Interviewer: The target is a bacterial cytoplasmic protein, or possibly one domain of it: MSRTCDSSMHRSRLLASQTAVCYYCFAEFPPSAISEWCDAIGEEQGQTAICPQCSVDAVVGFNGPVDAAWVQAAHQKGFG

The starting binder is a nanobody: QLQLQESGPGLVKPSETLSLTCTVSGGSDIWYYAYWGWIRQPPGKGLEWIGHINYSGIPHYNPSLENRVTISVDTSKNQFSLKLSSVTAADTAVYYCARHTFRYGGDSHRGQGTLVTVSS

Predicted structure:
Amino acid sequence: MSRTCDSSMHRSRLLASQTAVCYYCFAEFPPSAISEWCDAIGEEQGQTAICPQCSVDAVVGFNGPVDAAWVQAAHQKGFG
Amino acid sequence: QLQLQESGPGLVKPSETLSLTCTVSGGSDIWYYAYWGWIRQPPGKGLEWIGHINYSGIPHYNPSLENRVTISVDTSKNQFSLKLSSVTAADTAVYYCARHTFRYGGDSHRGQGTLVTVSS
């Protein structure tokens, strides 16, 4: 398993990942494409990524190949 | 007890427009703070997100489909809709309408799905 983080409070781990994936809309993108973050802590910047394609905060990171079966299952568990 | 139900033709000819309606029943104040959308599953393949729309009519579409897709909402009829133009056999799928809140972990709902076949 190459998933690097859960879908919230993950900024540093997600930014260090090779690929970000939104398990709501299935977009795959580099972490650098993330322009909006939510869940700020005090004066700190937001800690949870907002998907640049669909605006849902269901983003996780992967190093190496994206596990498409896991992503499909995560969608069904969270949204199905 | 919020319920979503897809309706529309089950057979569409190539090059024509696929048109589906999702009728929403049960619940109150359901239109705010949510996305209303469409997801499909081609036979033998995984789910594919088509797009969604908020109550004020602002849509987000899958870029691979965005030049062919229109999603609309009509809260006065408790409905939202999908139009997908210029269909081919690759658009044959089970189509689901769906609702989810803006944040993950909130309420989400999905219809039972309706098969649409694109065939001559």

Where do they meet?

Designer: On target loops around Tyr24 and from Gln53 to Asp57, and on a helical stretch from Gln72 to Phe79. The binder's CDR3 reaches Tyr24, Phe79 and the acidic Asp39 and Asp57, while CDR2 meets Cys54. Framework residues Leu47, Trp49, Pro63 and Arg110 add contacts. Numbering is sequential along each chain. All structures and binding effects here come from computation rather than experiment.

Interviewer: Each trial alters the best design so far, the template. True or false: changing the binder's tyrosine 35 to histidine boosts affinity.

Designer: False; predicted affinity drops sharply. This CDR1 tyrosine only grazes the target's Cys54 and Ser55, yet the variant has no reliable bound pose. Such light contacts don't explain the loss; the larger ring may support the binder's loops.

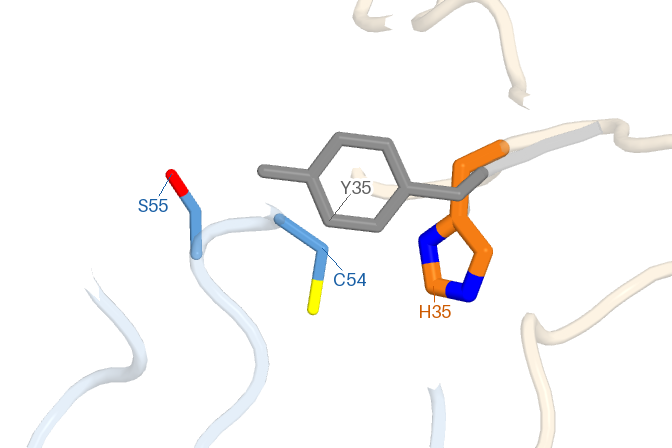
Tyrosine 35 to histidine is laid onto the template's pose near Cys54 and Ser55, with the old side chain gray, the new orange and target residues blue. Each close-up shows one of several predicted models, with close polar atoms joined by dashes; the text follows the consensus of the predictions, so the two can differ.

Interviewer: Do proline 59 to alanine, tyrosine 61 to phenylalanine and tyrosine 104 to arginine together make the binder less effective?

Designer: No, more effective in the prediction, and this becomes the template. Positions 59 and 61, in CDR2, make no lasting contact before or after. In CDR3, Tyr104 rests against the target's Tyr23, Asp57, Gly78 and Phe79. Arginine keeps the backbone hydrogen bond to Asp57, adds a salt bridge to it, and hydrogen-bonds to Ser7 and Ser8. Charge pairing plausibly helps, but the three substitutions share the credit.

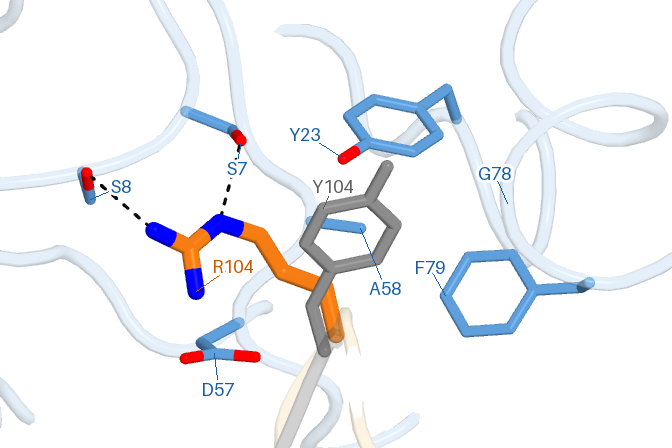
Tyrosine 104 to arginine is shown with target Ser7, Ser8, Tyr23, Asp57 and Phe79.

Interviewer: Does serine 108 to isoleucine bring stronger binding than the template's?

Designer: No, modelled binding weakens greatly. This small CDR3 residue lies against the target's Phe79, and with isoleucine the binder cannot be placed confidently. A branched side chain may be too bulky there, however well it might otherwise suit an aromatic neighbour.

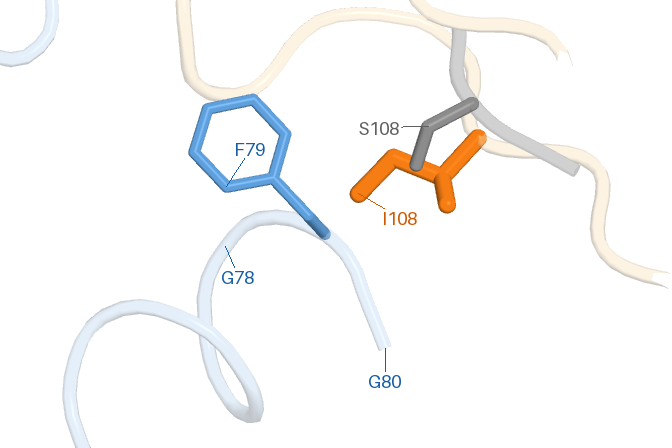
Serine 108 to isoleucine is shown with target Gly78, Phe79 and Gly80.

Interviewer: True or false: arginine 104 to glutamate raises affinity.

Designer: False; computed affinity falls steeply. Arginine pairs with the target's Asp57, whereas glutamate leaves no dependable pose. Repulsion between two negative charges is the likely reason.

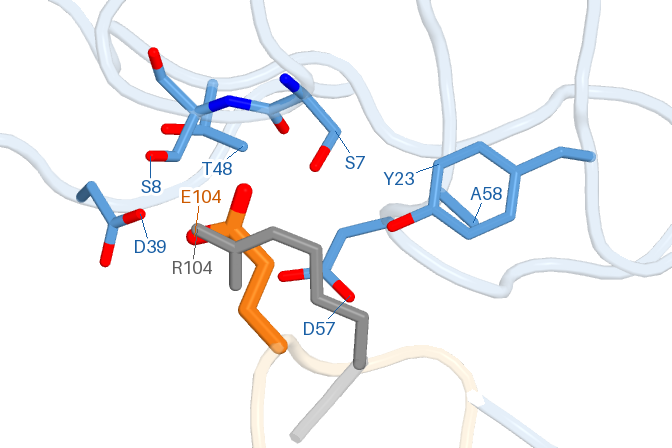
Arginine 104 to glutamate is laid onto the template's pose near target Ser7, Ser8, Asp39 and Asp57.

Interviewer: Does histidine 100 to glycine render the binder less effective?

Designer: Yes, it is predicted to be far less effective. This CDR3 histidine packs against the target's Tyr24 and hydrogen-bonds to it. With glycine, no convincing complex emerges, perhaps because the side chain is gone and the loop is looser.

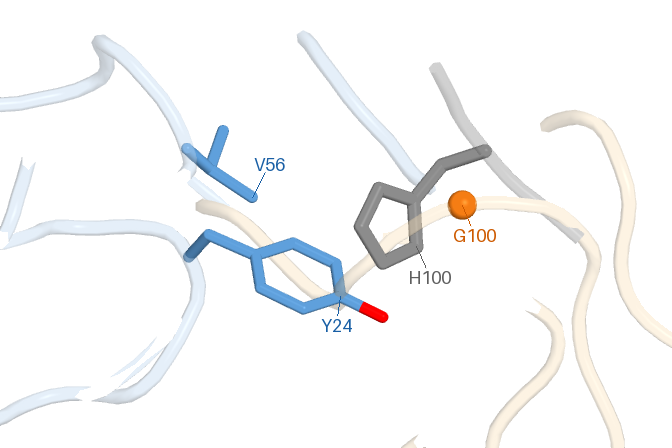
Histidine 100 to glycine is laid onto the template's pose near target Tyr24 and Val56.

Interviewer: Does arginine 104 to leucine strengthen binding?

Designer: No, predicted binding weakens. Leucine keeps the backbone hydrogen bond to the target's Asp57 and touches Ala58 and Phe79, but gives up the salt bridge and the bonds to Ser7 and Ser8. Hydrophobic packing seems a poor trade for those polar interactions.

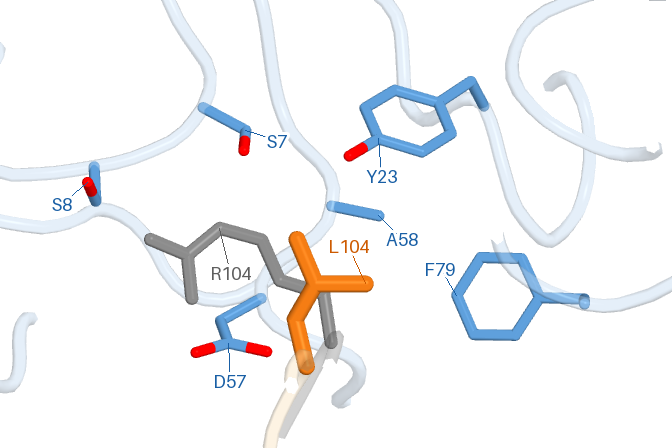
Arginine 104 to leucine is shown with target Ser7, Ser8, Asp57, Ala58 and Phe79.

Interviewer: True or false: threonine 101 to methionine improves affinity.

Designer: False; expected affinity goes down. Neither side chain at this CDR3 position steadily touches the target. Elsewhere, the binder's Arg110 stops packing against the target's His75, so the effect may be indirect.

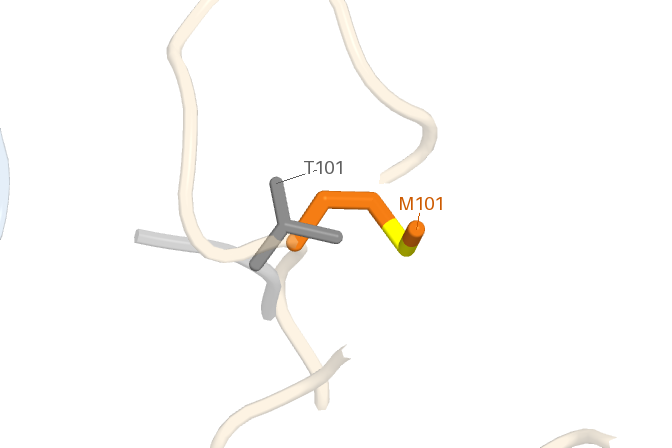
Threonine 101 to methionine is shown, with no target residue near enough to draw.

Interviewer: Does phenylalanine 102 to valine make the binder less effective?

Designer: No, it is modelled as more effective, and valine joins the template. Both residues only brush the target's Ser55, Val56 and Asp57, so the contacts don't explain the gain. A smaller side chain may let CDR3 settle more easily.

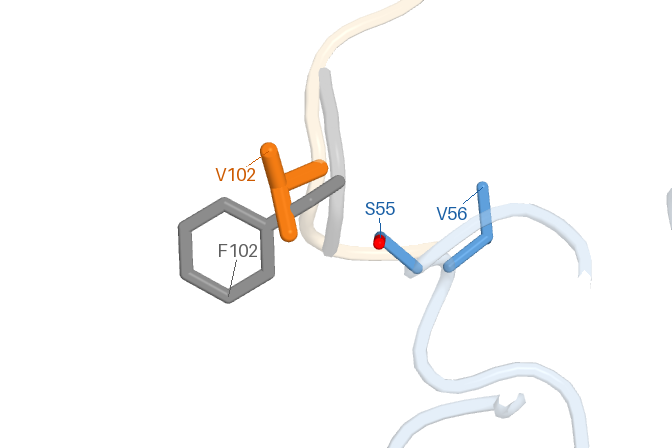
Phenylalanine 102 to valine is shown with target Ser55 and Val56.

Interviewer: Does combining phenylalanine 61 to valine, histidine 100 to phenylalanine and valine 102 to tyrosine give stronger binding?

Designer: No, computed binding is much weaker, with no trustworthy pose. In the template, Phe61 skims the target's Gln53, Val102 makes only light contact, and His100 hydrogen-bonds to Tyr24. Phenylalanine cannot make that bond, and tyrosine returns bulk to position 102, but this trial cannot apportion the blame.

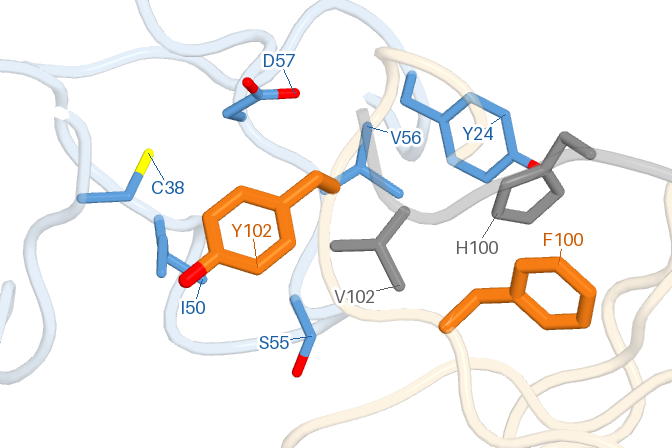
Valine 102 to tyrosine and histidine 100 to phenylalanine are shown with target Tyr24, Ser55, Val56 and Asp57.

Interviewer: True or false: valine 102 to alanine boosts affinity.

Designer: False; predicted affinity stays about level, and the template keeps valine. Where valine grazes the target, alanine forms a backbone-to-backbone hydrogen bond with Asp57. The position appears to need little side chain.

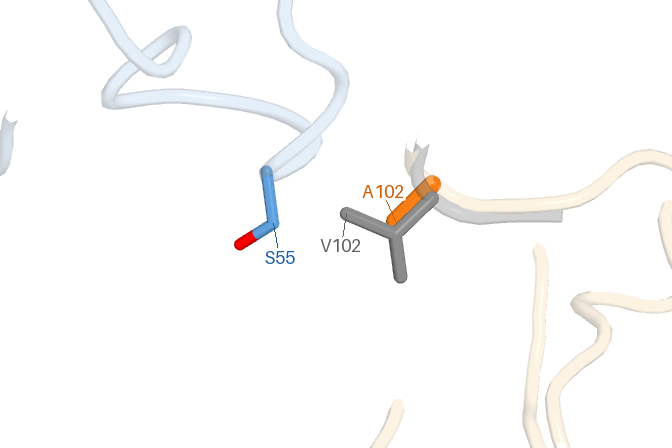
Valine 102 to alanine is shown with target Ser55.

Interviewer: Do phenylalanine 61 to tyrosine, histidine 100 to leucine and valine 102 to phenylalanine leave the binder less effective?

Designer: Yes, far less effective in the model, and its placement becomes uncertain. Positions 61 and 102, both at the fringe of the interface, return to their starting residues, which allow a bound pose in the starting design. Suspicion therefore falls on leucine, which cannot copy histidine's hydrogen bond to the target's Tyr24, though this trial doesn't isolate it.

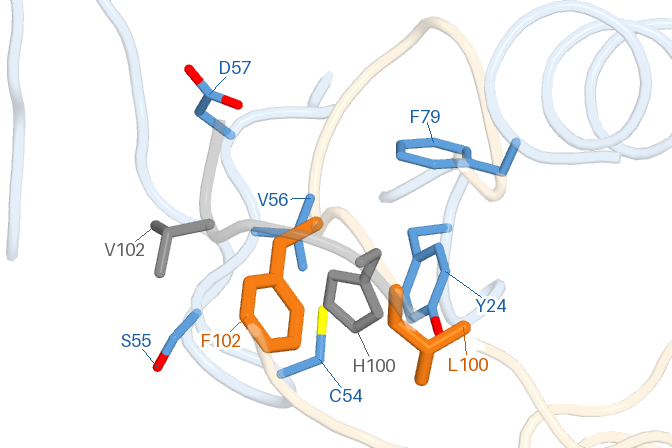
Histidine 100 to leucine and valine 102 to phenylalanine are laid onto the template's pose near target Tyr24, Val56, Asp57 and Phe79.

Interviewer: Does histidine 100 to leucine alone bring stronger binding?

Designer: No, predicted binding weakens severely, again without a credible pose. This substitution suffices for a large loss. Hydrophobic bulk apparently cannot replace a flat, polar ring against the target's Tyr24.

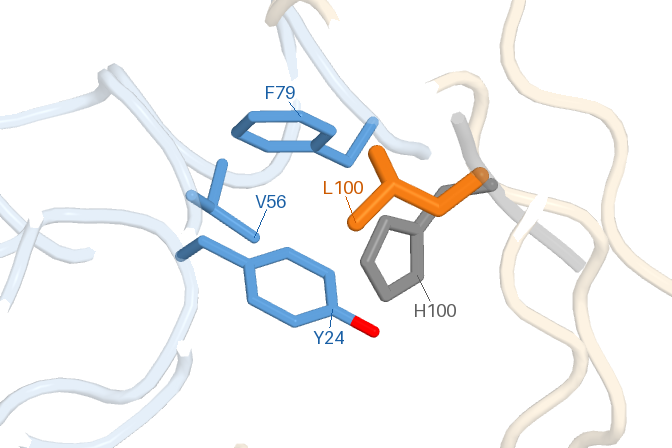
Histidine 100 to leucine is shown with target Tyr24, Val56 and Phe79.

Interviewer: True or false: tyrosine 35 to leucine, phenylalanine 61 to leucine and arginine 103 to serine together raise affinity.

Designer: False; modelled affinity is far lower. In CDR3, Arg103 forms salt bridges with the target's Asp39 and Asp57, while serine holds no contact. Position 35 shifts its faint touch from Ser55 to Val56, and position 61 leaves Gln53. The binder's Arg110 gains a hydrogen bond to Gln76 but loses packing with His75, as Arg104 does with Phe79. The lost salt bridges may matter, but so may either leucine.

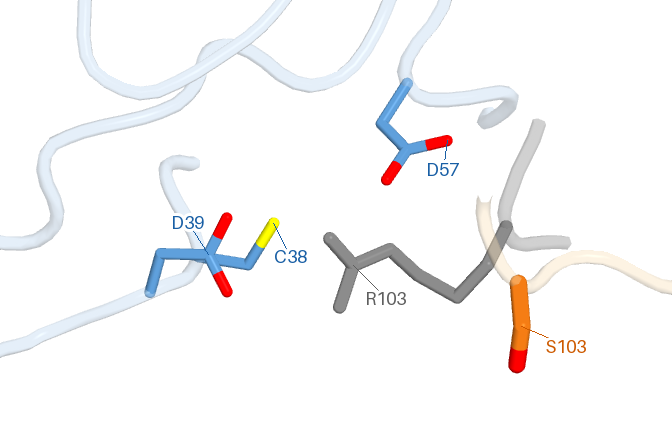
Arginine 103 to serine is shown with target Cys38, Asp39 and Asp57.

Interviewer: Does threonine 101 to aspartate render the binder less effective?

Designer: No, it is predicted to be more effective, and aspartate enters the template. Neither residue has a steady target contact, but the interface shifts. The binder's Trp49 gains packing with Phe26, and its His52 now packs against and hydrogen-bonds to Tyr24. Meanwhile its Ile39 leaves Tyr24, and its Arg103 loses the Asp39 salt bridge and packing with Asp57. Aspartate may act by reshaping CDR3.

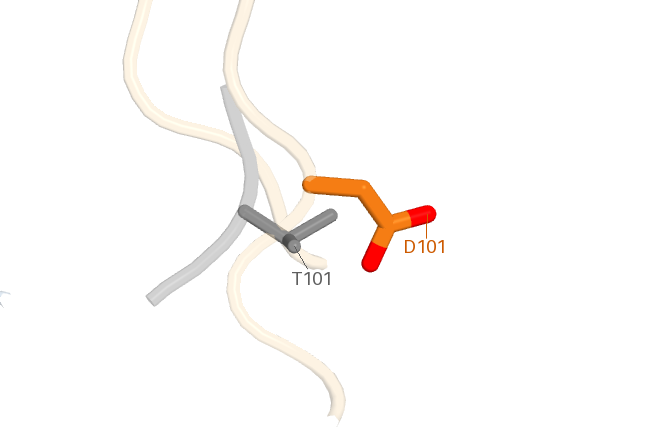
Threonine 101 to aspartate is shown, with no target residue near enough to draw.

Interviewer: Does phenylalanine 61 to threonine strengthen binding?

Designer: No; computed binding roughly matches the template's, so phenylalanine stays. The faint contact with the target's Gln53 disappears, while the binder's Tyr35 gains packing with Val56 and its Arg110 loses packing with His75. A ring at 61 seems dispensable.

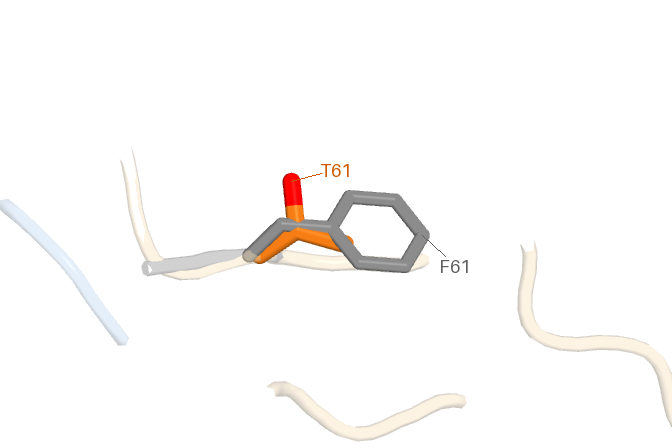
Phenylalanine 61 to threonine is shown, with no target residue near enough to draw.

Interviewer: True or false: histidine 100 to asparagine increases affinity.

Designer: False; predicted affinity goes down. In this template, histidine nestles against the target's Tyr24, Val56 and Phe79. Asparagine touches and hydrogen-bonds to Tyr24 but misses the others, suggesting that the ring's packing matters alongside polarity.

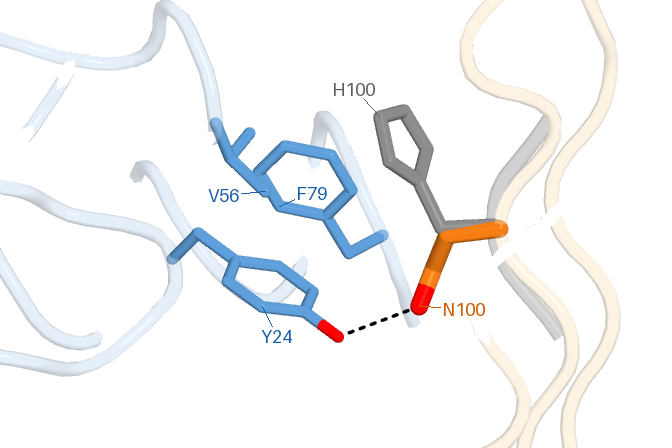
Histidine 100 to asparagine is shown with target Tyr24, Val56 and Phe79.

Interviewer: Which design ranks best overall?

Designer: The one carrying Ala59, Phe61, Asp101, Val102 and Arg104. It is predicted to bind far better than the start, with a confidently modelled interface: QLQLQESGPGLVKPSETLSLTCTVSGGSDIWYYAYWGWIRQPPGKGLEWIGHINYSGIAHFNPSLENRVTISVDTSKNQFSLKLSSVTAADTAVYYCARHDVRRGGDSHRGQGTLVTVSS

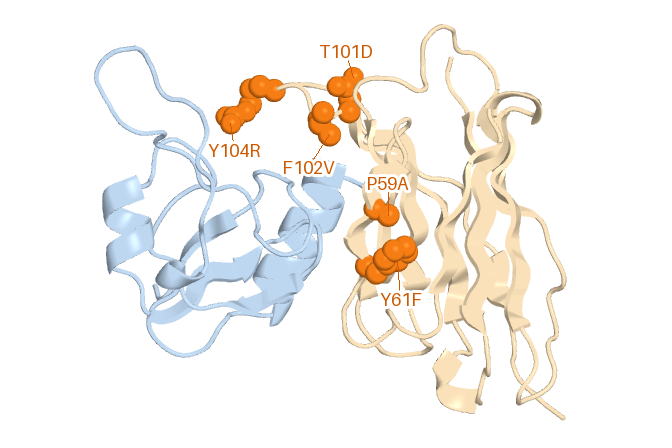
The whole final complex is shown with the target pale blue, the binder pale orange and side chains that differ from the start as orange spheres.

Interviewer: What does this target want from a binder?

Designer: The predictions favor histidine at 100 against the target's Tyr24, Val56 and Phe79, a small serine at 108 beside Phe79, and positively charged arginine at 104, which ends up paired with Asp39 and Asp57. They also favor valine or alanine at 102, aspartate at 101 and keeping Tyr35, though direct contacts explain those preferences poorly.

Other binder residues carry the interface but go untested. Leu47, Trp49 and Pro63 supply packing around the target's Phe26 and Gln53, His52 and His60 hydrogen-bond to the Cys54 backbone, and Arg110 bonds to His75 and Gln76.

The predictions argue against glutamate or leucine at 104, isoleucine at 108, methionine at 101, a large ring at 102 and every replacement tried for His100. Removing Arg103 looks risky, though it is never tested alone.